# Editing an antibody against a Clostridium DUF6465 family protein

The target is a DUF6465 family protein from Clostridium, possibly a single domain of it.

Target sequence: MKSKICIQHDGKEVTSNQLLNMFREFWKQTGKKVKDVKNVNLYFVPSQNKCYWIASTFKGEEKGEFEV

Starting antibody Fv: VH: QVQLVESGGGLVKPGGSLRLSCAASGFTFSDYKMTWIRQAPGQGLEWVSYINKDGDTTYYADSVKGRFTISRDNAKNSLFLQMNSLRVEDTAVYYCARVNEDQAMDVWGQGTTVTVSS VL: DIQMTQSPSSLSASVGDRVTITCRASQSVKIFLNWYQQKPGKAPKLLIYAASRLQSGVPSRFSGSGSGTDFTLTISSLQPEDFATYYCQQNYDISSLTFGQGTRLEIK

Modelled complex:
Amino acid sequence: MKSKICIQHDGKEVTSNQLLNMFREFWKQTGKKVKDVKNVNLYFVPSQNKCYWIASTFKGEEKGEFEV
Amino acid sequence: QVQLVESGGGLVKPGGSLRLSCAASGFTFSDYKMTWIRQAPGQGLEWVSYINKDGDTTYYADSVKGRFTISRDNAKNSLFLQMNSLRVEDTAVYYCARVNEDQAMDVWGQGTTVTVSS
Amino acid sequence: DIQMTQSPSSLSASVGDRVTITCRASQSVKIFLNWYQQKPGKAPKLLIYAASRLQSGVPSRFSGSGSGTDFTLTISSLQPEDFATYYCQQNYDISSLTFGQGTRLEIK
């Protein structure tokens, strides 16, 4: 099964792939390599225009957020 | 089918030692972080210890630091808690729980009772 | 350590009531807050993670809200099987996980 998840809120739309790409760009901008991430969970909060995340790397787990 | 089963609880005098075990089945044990939580009679939940997937990062509550040691054997699907220098206030039901990628304790054992009494 | 304070400590309610339980953190835990239900003689059961995400298999009458320091668990229409003790737990600082003291929900 192929799927696409679109989130619409307050006239704004974002997809799961767009959130993943935003995470990848955020991660790279912090000087880290995307290849080091084994797993990432994203928690998009539309009312805050924020996406929180938990990332697992070879060095452990990190948390953060970025503006959507 | 996903299951955690604790064992090794019992009655012990202050200053004594116990080793708790937690047997995992129905899931890939090495994919999960693990934790111990305890609950004294009539009281709330208290986190005790945490161990990452590989066993190389551990954390302890201040109340048990230096006395308790968490460990795991991924080949045997087993989690352990070595409890030394036991005190009356360590009396509790001890639960093991797995920690998922959302950092939530999504599967718990039924608990094993530790009683520390003169 | 991050202290988690629940309110109220106990609560009496009738089947069909809307129930709210609050949890306050001593510092921001952002959205990294979980809720558990525990019935007497049983292990706790995960209800809510990441402040508002419903765990698989949990009835939709349960919901969570909040971020930062103030969080709420809501049961929209109380059922007989919901009489239990509820705990919040922060996972913002995994080196020192902490639970709230619990809220005991009783039948009126």

H: and L: mark heavy- and light-chain residues, and unprefixed residues belong to the target. Numbering is sequential along each chain. Every structure, gain, loss and tie described here is a computational estimate, not a measurement.

The site lies mostly on strands, taking in N41, Y43, Y52, I54, E61, K63 and E65, with helical Q48 alongside. Initially, the heavy chain makes polar contacts with N41, Y43, S56, E61 and K63, while the light chain covers Y43, Y52, I54 and K63. Each mutant is built from the best design so far, the incumbent, and compared with it.

## 1. H:Y50Q/H:Q103Y/L:Y92W

H:Y50 in CDR-H2 hydrogen-bonds to E61. H:Q103 in CDR-H3 lies against I54 and bonds to E61 and K63, while L:Y92 in CDR-L3 bonds to K63 through its backbone.

In the prediction, this set falls far below the incumbent. No reliable complex emerges, perhaps because larger rings crowd the area around K63.

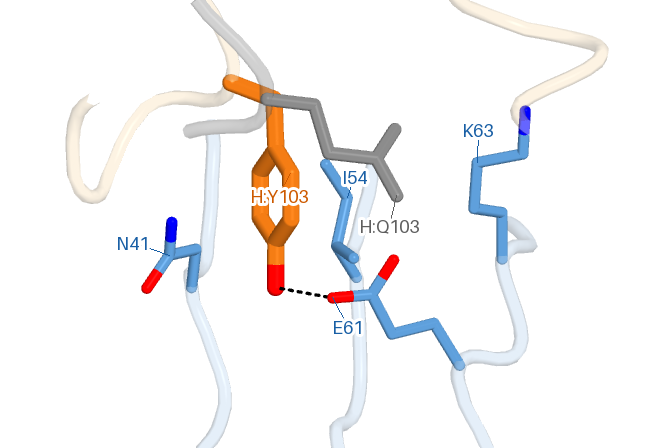
H:Q103Y near N41, I54, E61 and K63, with the old side chain gray, the new one orange and target residues blue. Throughout, dashed lines are the polar contacts of just the one model drawn; some don't hold up in repeat predictions, and the text doesn't count them.

## 2. L:K30L/L:I31V/L:R53K

In CDR-L1, L:K30 rests on Y52 and forms a salt bridge with E65, and L:I31 contacts Y43 and Y52. L:R53 in CDR-L2 grazes Y43.

The change is predicted to be neutral for binding, so the incumbent stays. Leucine touches Y52 and G64, valine keeps only Y52, and lysine makes no lasting contact. The E65 salt bridge may be dispensable.

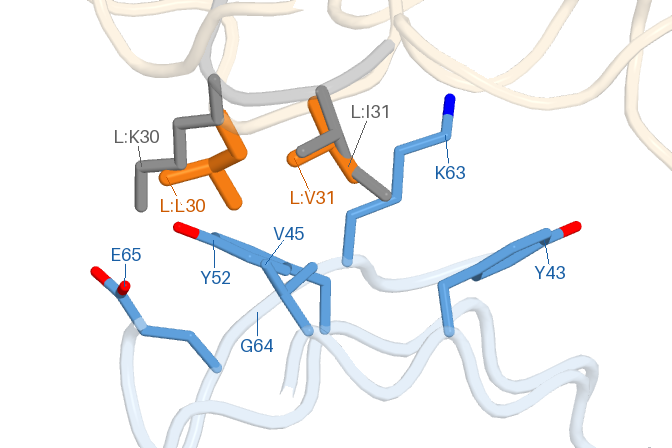
L:K30L/L:I31V beside Y43, Y52, G64 and E65.

## 3. H:E101D/L:K30Q

H:E101 in CDR-H3 touches N39 and bonds to S56 and, through its backbone, N41, but sits near the like-charged E61. L:K30 pairs with E65.

With these edits, predicted binding improves, and the mutant becomes the incumbent. The shorter aspartate keeps only the backbone bond, and glutamine lies on Y52 and G64. L:F32 and L:R53 settle against Y43. Reduced repulsion from E61 may contribute, though neither edit is tested alone.

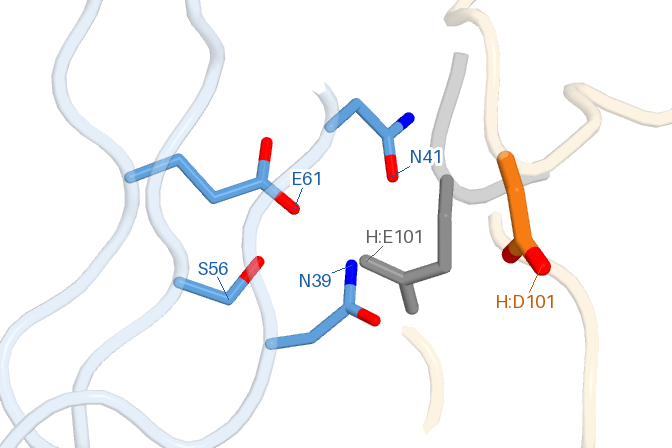
H:E101D with N39, N41, S56 and E61.

## 4. L:I31L/L:Y92H/L:I94V

L:I31 spans Y43 and Y52, and L:Y92 now leans on K63. L:I94 in CDR-L3 brushes E61 and K63.

Predicted affinity is severely compromised. Leucine loses Y43, histidine and valine scarcely reach K63, and H:Q103 loses its K63 bond. Looser packing around K63 is a plausible cause.

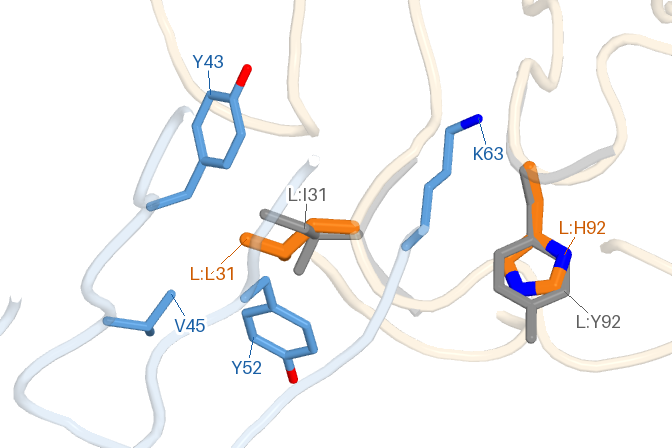
L:I31L/L:Y92H near Y43, Y52 and K63.

## 5. H:D101S/L:I94T

H:D101 holds N41 through its backbone, while L:I94 is only marginally engaged.

The pair is computed to underperform the incumbent. Serine preserves the backbone bond, and threonine gains a hydrogen bond to K63 as H:Q103 loses its own. This exchange does not clearly explain the decline.

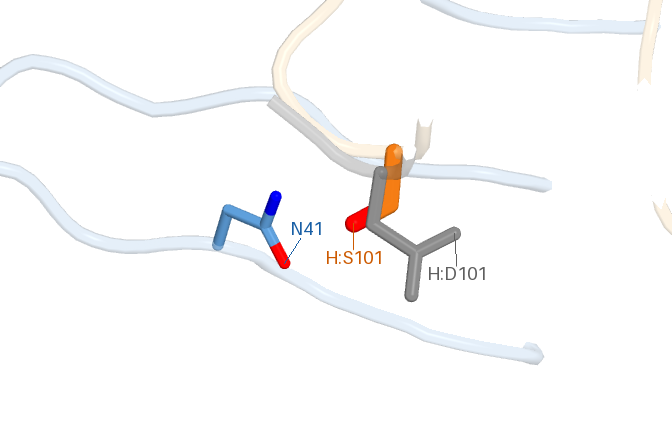
H:D101S beside N41.

## 6. H:D101L/H:D102P/L:I31T

H:D101 bonds to N41, its neighbour H:D102 bonds to Y43, and L:I31 sits against Y43 and Y52.

This change is expected to hurt binding badly, and its placement on the target is uncertain. Proline cannot reproduce aspartate's side-chain bond and may distort CDR-H3, while threonine offers the tyrosines less nonpolar surface.

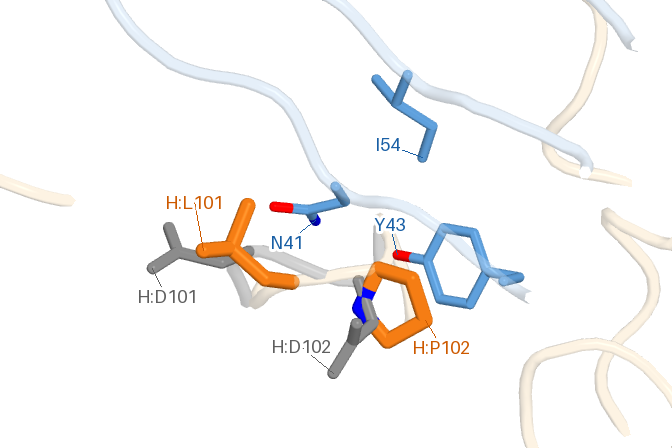
H:D101L/H:D102P laid onto the earlier design's pose, near N41, Y43 and I54.

## 7. H:Q103N/L:R53L/L:I94T

H:Q103 contacts I54, E61 and K63. L:R53 rests on Y43, and L:I94 skims E61 and K63.

Modelled binding improves, making this the incumbent. Asparagine keeps the E61 bond, leucine offers Y43 a nonpolar partner, and threonine bonds to K63. H:D102 also bonds to N41. L:I94T was part of a losing pair in mutant 5, so its value may depend on its companions.

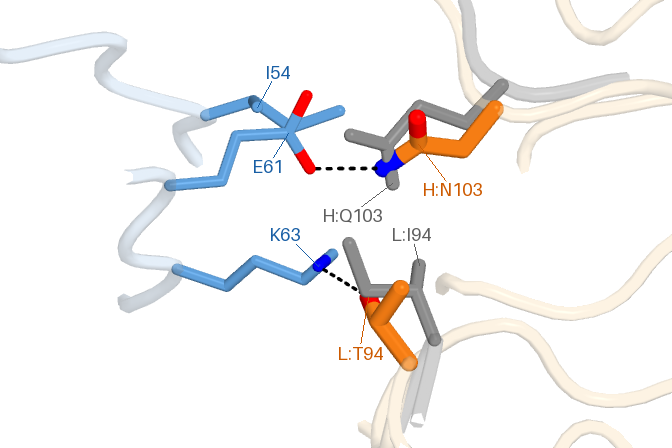
H:Q103N/L:I94T with I54, E61 and K63.

## 8. H:K53D/H:D101S

H:K53 in CDR-H2 has no persistent target contact, and H:D101 bonds to N41 through its backbone.

Predicted affinity is essentially unaltered, and the incumbent stays. H:D53 remains unengaged, while serine adds a side-chain bond to N41. An extra hydrogen bond need not pay, since polar groups give up water to form it.

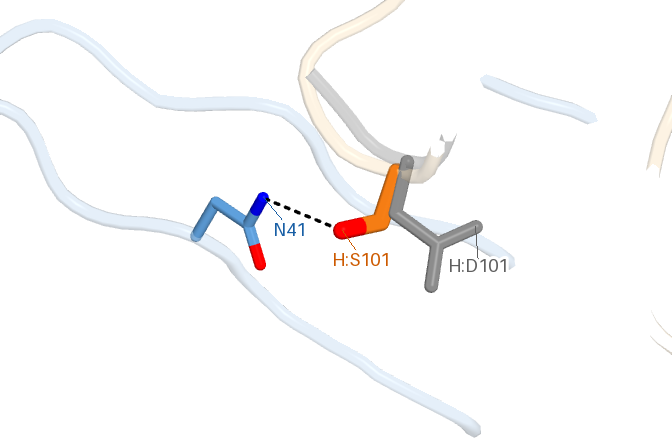
H:D101S next to N41.

## 9. L:F32I/L:N91D/L:Y92L

L:F32 in CDR-L1 covers Y43, I54 and K63. In CDR-L3, the L:N91 backbone bonds to K63 and L:Y92 lies against it.

The set underperforms the incumbent in the prediction. Isoleucine loses Y43, and L:D91 and L:L92 hardly meet K63. The lost aromatic rings may have held this lysine in place.

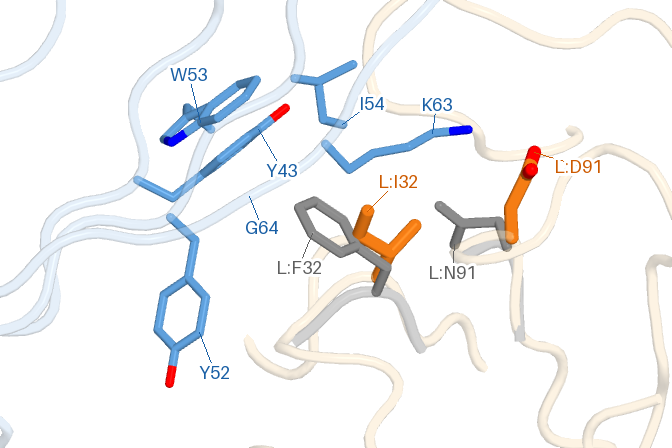
L:F32I/L:N91D around Y43, I54 and K63.

## 10. H:N52V/H:V99T/L:N91D

Neither H:N52 in CDR-H2 nor H:V99 in CDR-H3 consistently touches the target. L:N91 makes its backbone bond to K63.

The change is predicted to help binding and is carried forward. Aspartate keeps that bond and adds a salt bridge, while H:N103 replaces L:T94 as a hydrogen-bond partner of K63. Unlike in mutant 9, both aromatic neighbours remain, which may let the charges pair. The heavy-chain edits make no steady contact but could act indirectly.

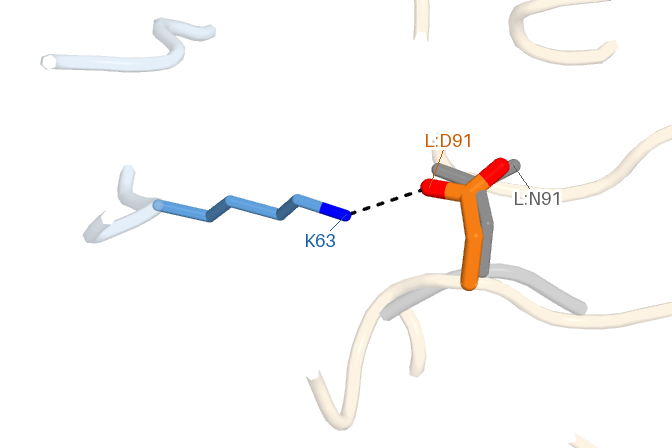
L:N91D beside K63.

## 11. H:D101E/H:D102Y/L:A50D

H:D101 and H:D102 bond to N41 and Y43 respectively. L:A50 in CDR-L2 sits against Y43.

Computed binding declines sharply, with no dependable binding geometry. All three side chains grow, and L:D50 would press a charge against a ring, so crowding and poor solvation are both possible.

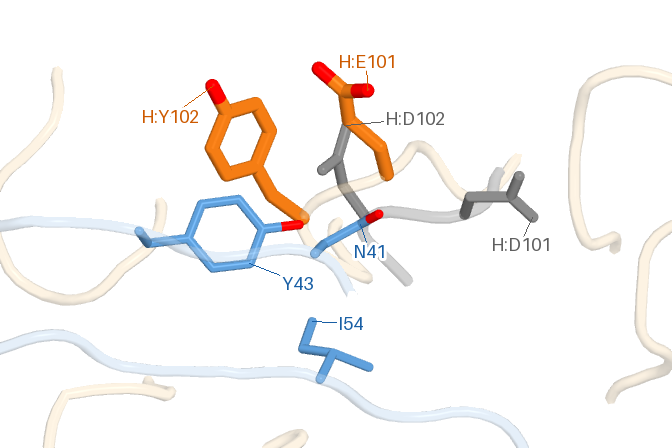
H:D101E/H:D102Y near N41, Y43 and I54.

## 12. H:K33S/L:Q30N/L:D91N

H:K33 in CDR-H1 forms a salt bridge with E61, as L:D91 does with K63. L:Q30 stretches across Y52, G64 and E65.

Expected affinity is heavily compromised. Both salt bridges vanish, though H:S33 and L:N91 still hydrogen-bond to those partners, and L:N30 reaches only Y52. New contacts, including a salt bridge from H:D54 to K38, apparently cannot compensate.

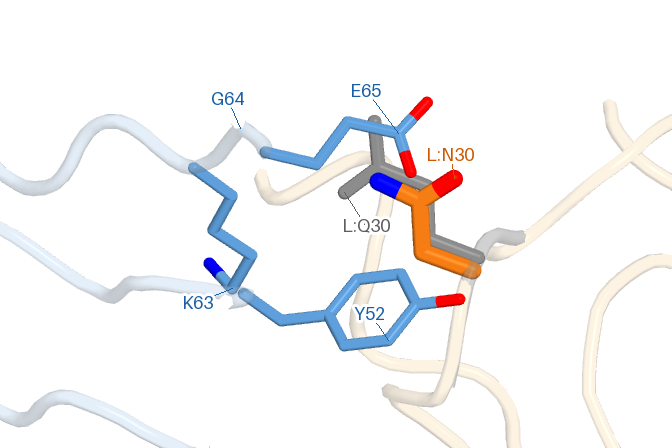
L:Q30N with Y52, G64 and E65.

## 13. H:D102E/L:F32N

H:D102 bonds to Y43, and L:F32 lies over I54 and K63.

The pair is predicted to trail the incumbent by a wide margin, and no convincing complex forms. Glutamate keeps the charge but may overshoot, while asparagine removes a broad nonpolar face.

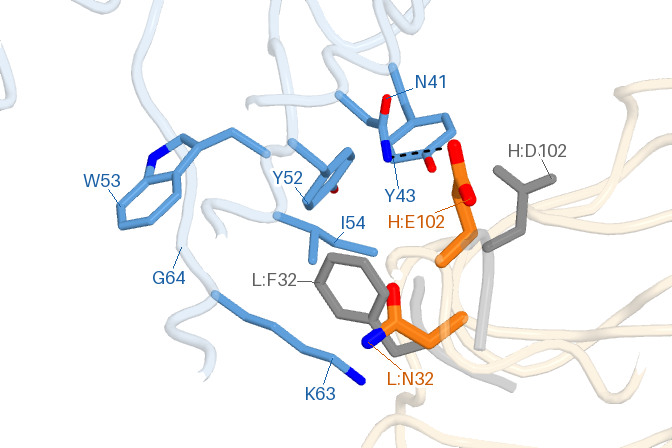
L:F32N/H:D102E around N41, Y43, I54 and K63.

## 14. H:T99L/L:F32M/L:Q55E

H:T99 and L:Q55, in CDR-L2, have no regular target partner. L:F32 covers I54 and K63.

This change greatly hurts modelled binding. Methionine keeps both contacts and the other new residues stay unengaged, yet K63 loses its L:D91 salt bridge and H:N103 bond. A flexible side chain may support this arrangement less well than a ring.

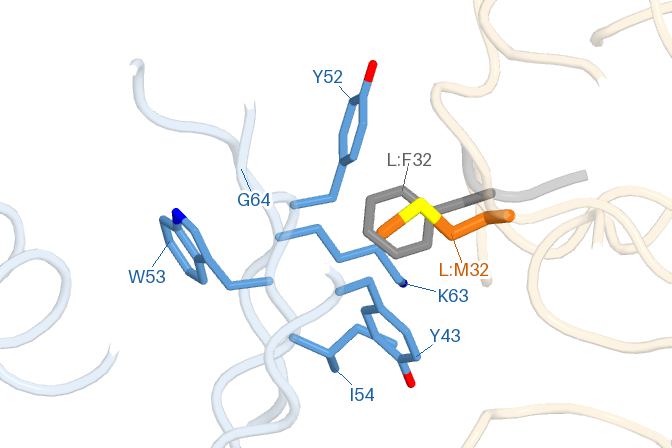
L:F32M near Y43, I54 and K63.

## 15. L:F32V/L:L53I/L:Y92W

L:F32 contacts I54 and K63, L:L53 contacts Y43, and L:Y92 flanks K63.

Predicted binding drops steeply, and the antibody cannot be placed with confidence. Valine may leave a gap where tryptophan adds awkward bulk, so staying hydrophobic seems insufficient.

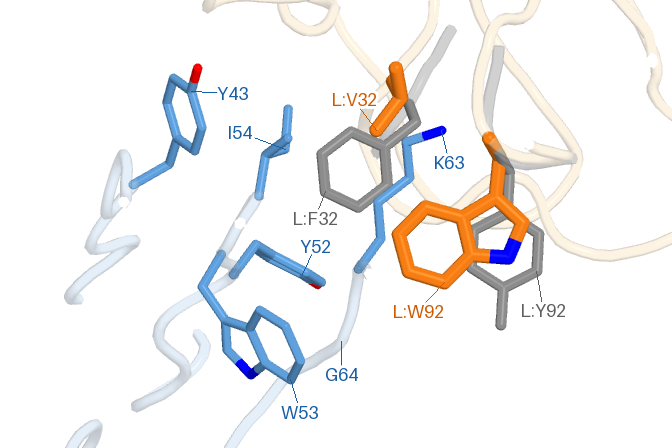
L:F32V/L:Y92W around Y43, I54 and K63.

## 16. H:D101E/H:N103I/L:Q30K

H:D101 bonds to N41, H:N103 links E61 and K63, and L:Q30 covers Y52, G64 and E65.

Computed affinity is strongly compromised. Glutamate keeps the backbone bond and lysine restores the E65 salt bridge, but isoleucine trades polar bonds for packing on Y43 and I54. H:D102 leaves Y43 for S56, close to the negative E61. Disruption of this polar network probably outweighs the gains.

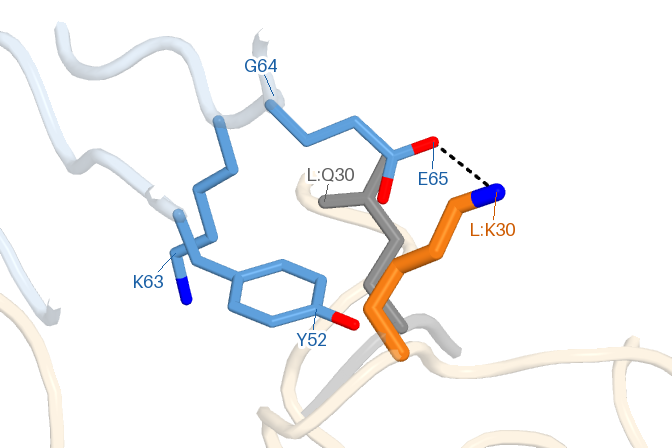
L:Q30K beside Y52, G64 and E65.

## The resulting design

Mutant 10 is the best overall, carrying H:N52V/H:V99T/H:E101D/H:Q103N and L:K30Q/L:R53L/L:N91D/L:I94T. It is predicted to bind far better than the start, with a confidently modelled interface.

Final sequence: VH: QVQLVESGGGLVKPGGSLRLSCAASGFTFSDYKMTWIRQAPGQGLEWVSYIVKDGDTTYYADSVKGRFTISRDNAKNSLFLQMNSLRVEDTAVYYCARTNDDNAMDVWGQGTTVTVSS VL: DIQMTQSPSSLSASVGDRVTITCRASQSVQIFLNWYQQKPGKAPKLLIYAASLLQSGVPSRFSGSGSGTDFTLTISSLQPEDFATYYCQQDYDTSSLTFGQGTRLEIK

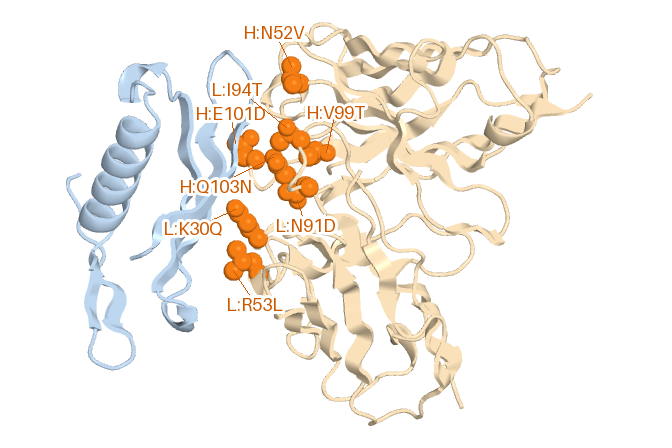
The final complex, with the target pale blue, the binder pale orange and side chains that differ from the start as orange spheres.

## What this target wants

Because edits came in groups, individual preferences are inferences. The predictions favor surrounding K63 with an acid at L:91 and aromatic packing from L:F32 and L:Y92. They favor a positive H:K33 opposite E61, and a short amide at H:103 linking E61 and K63.

Along N41 and Y43, they favor a short polar residue at H:101 and aspartate at H:102. Y43 and Y52 suit the nonpolar L:I31, L:A50 and L:L53, with glutamine at L:30 and no apparent need for an E65 salt bridge.

They argue against replacing L:F32, L:Y92 or H:D102, putting bulky hydrophobic residues at H:103, or bringing acids close to E61.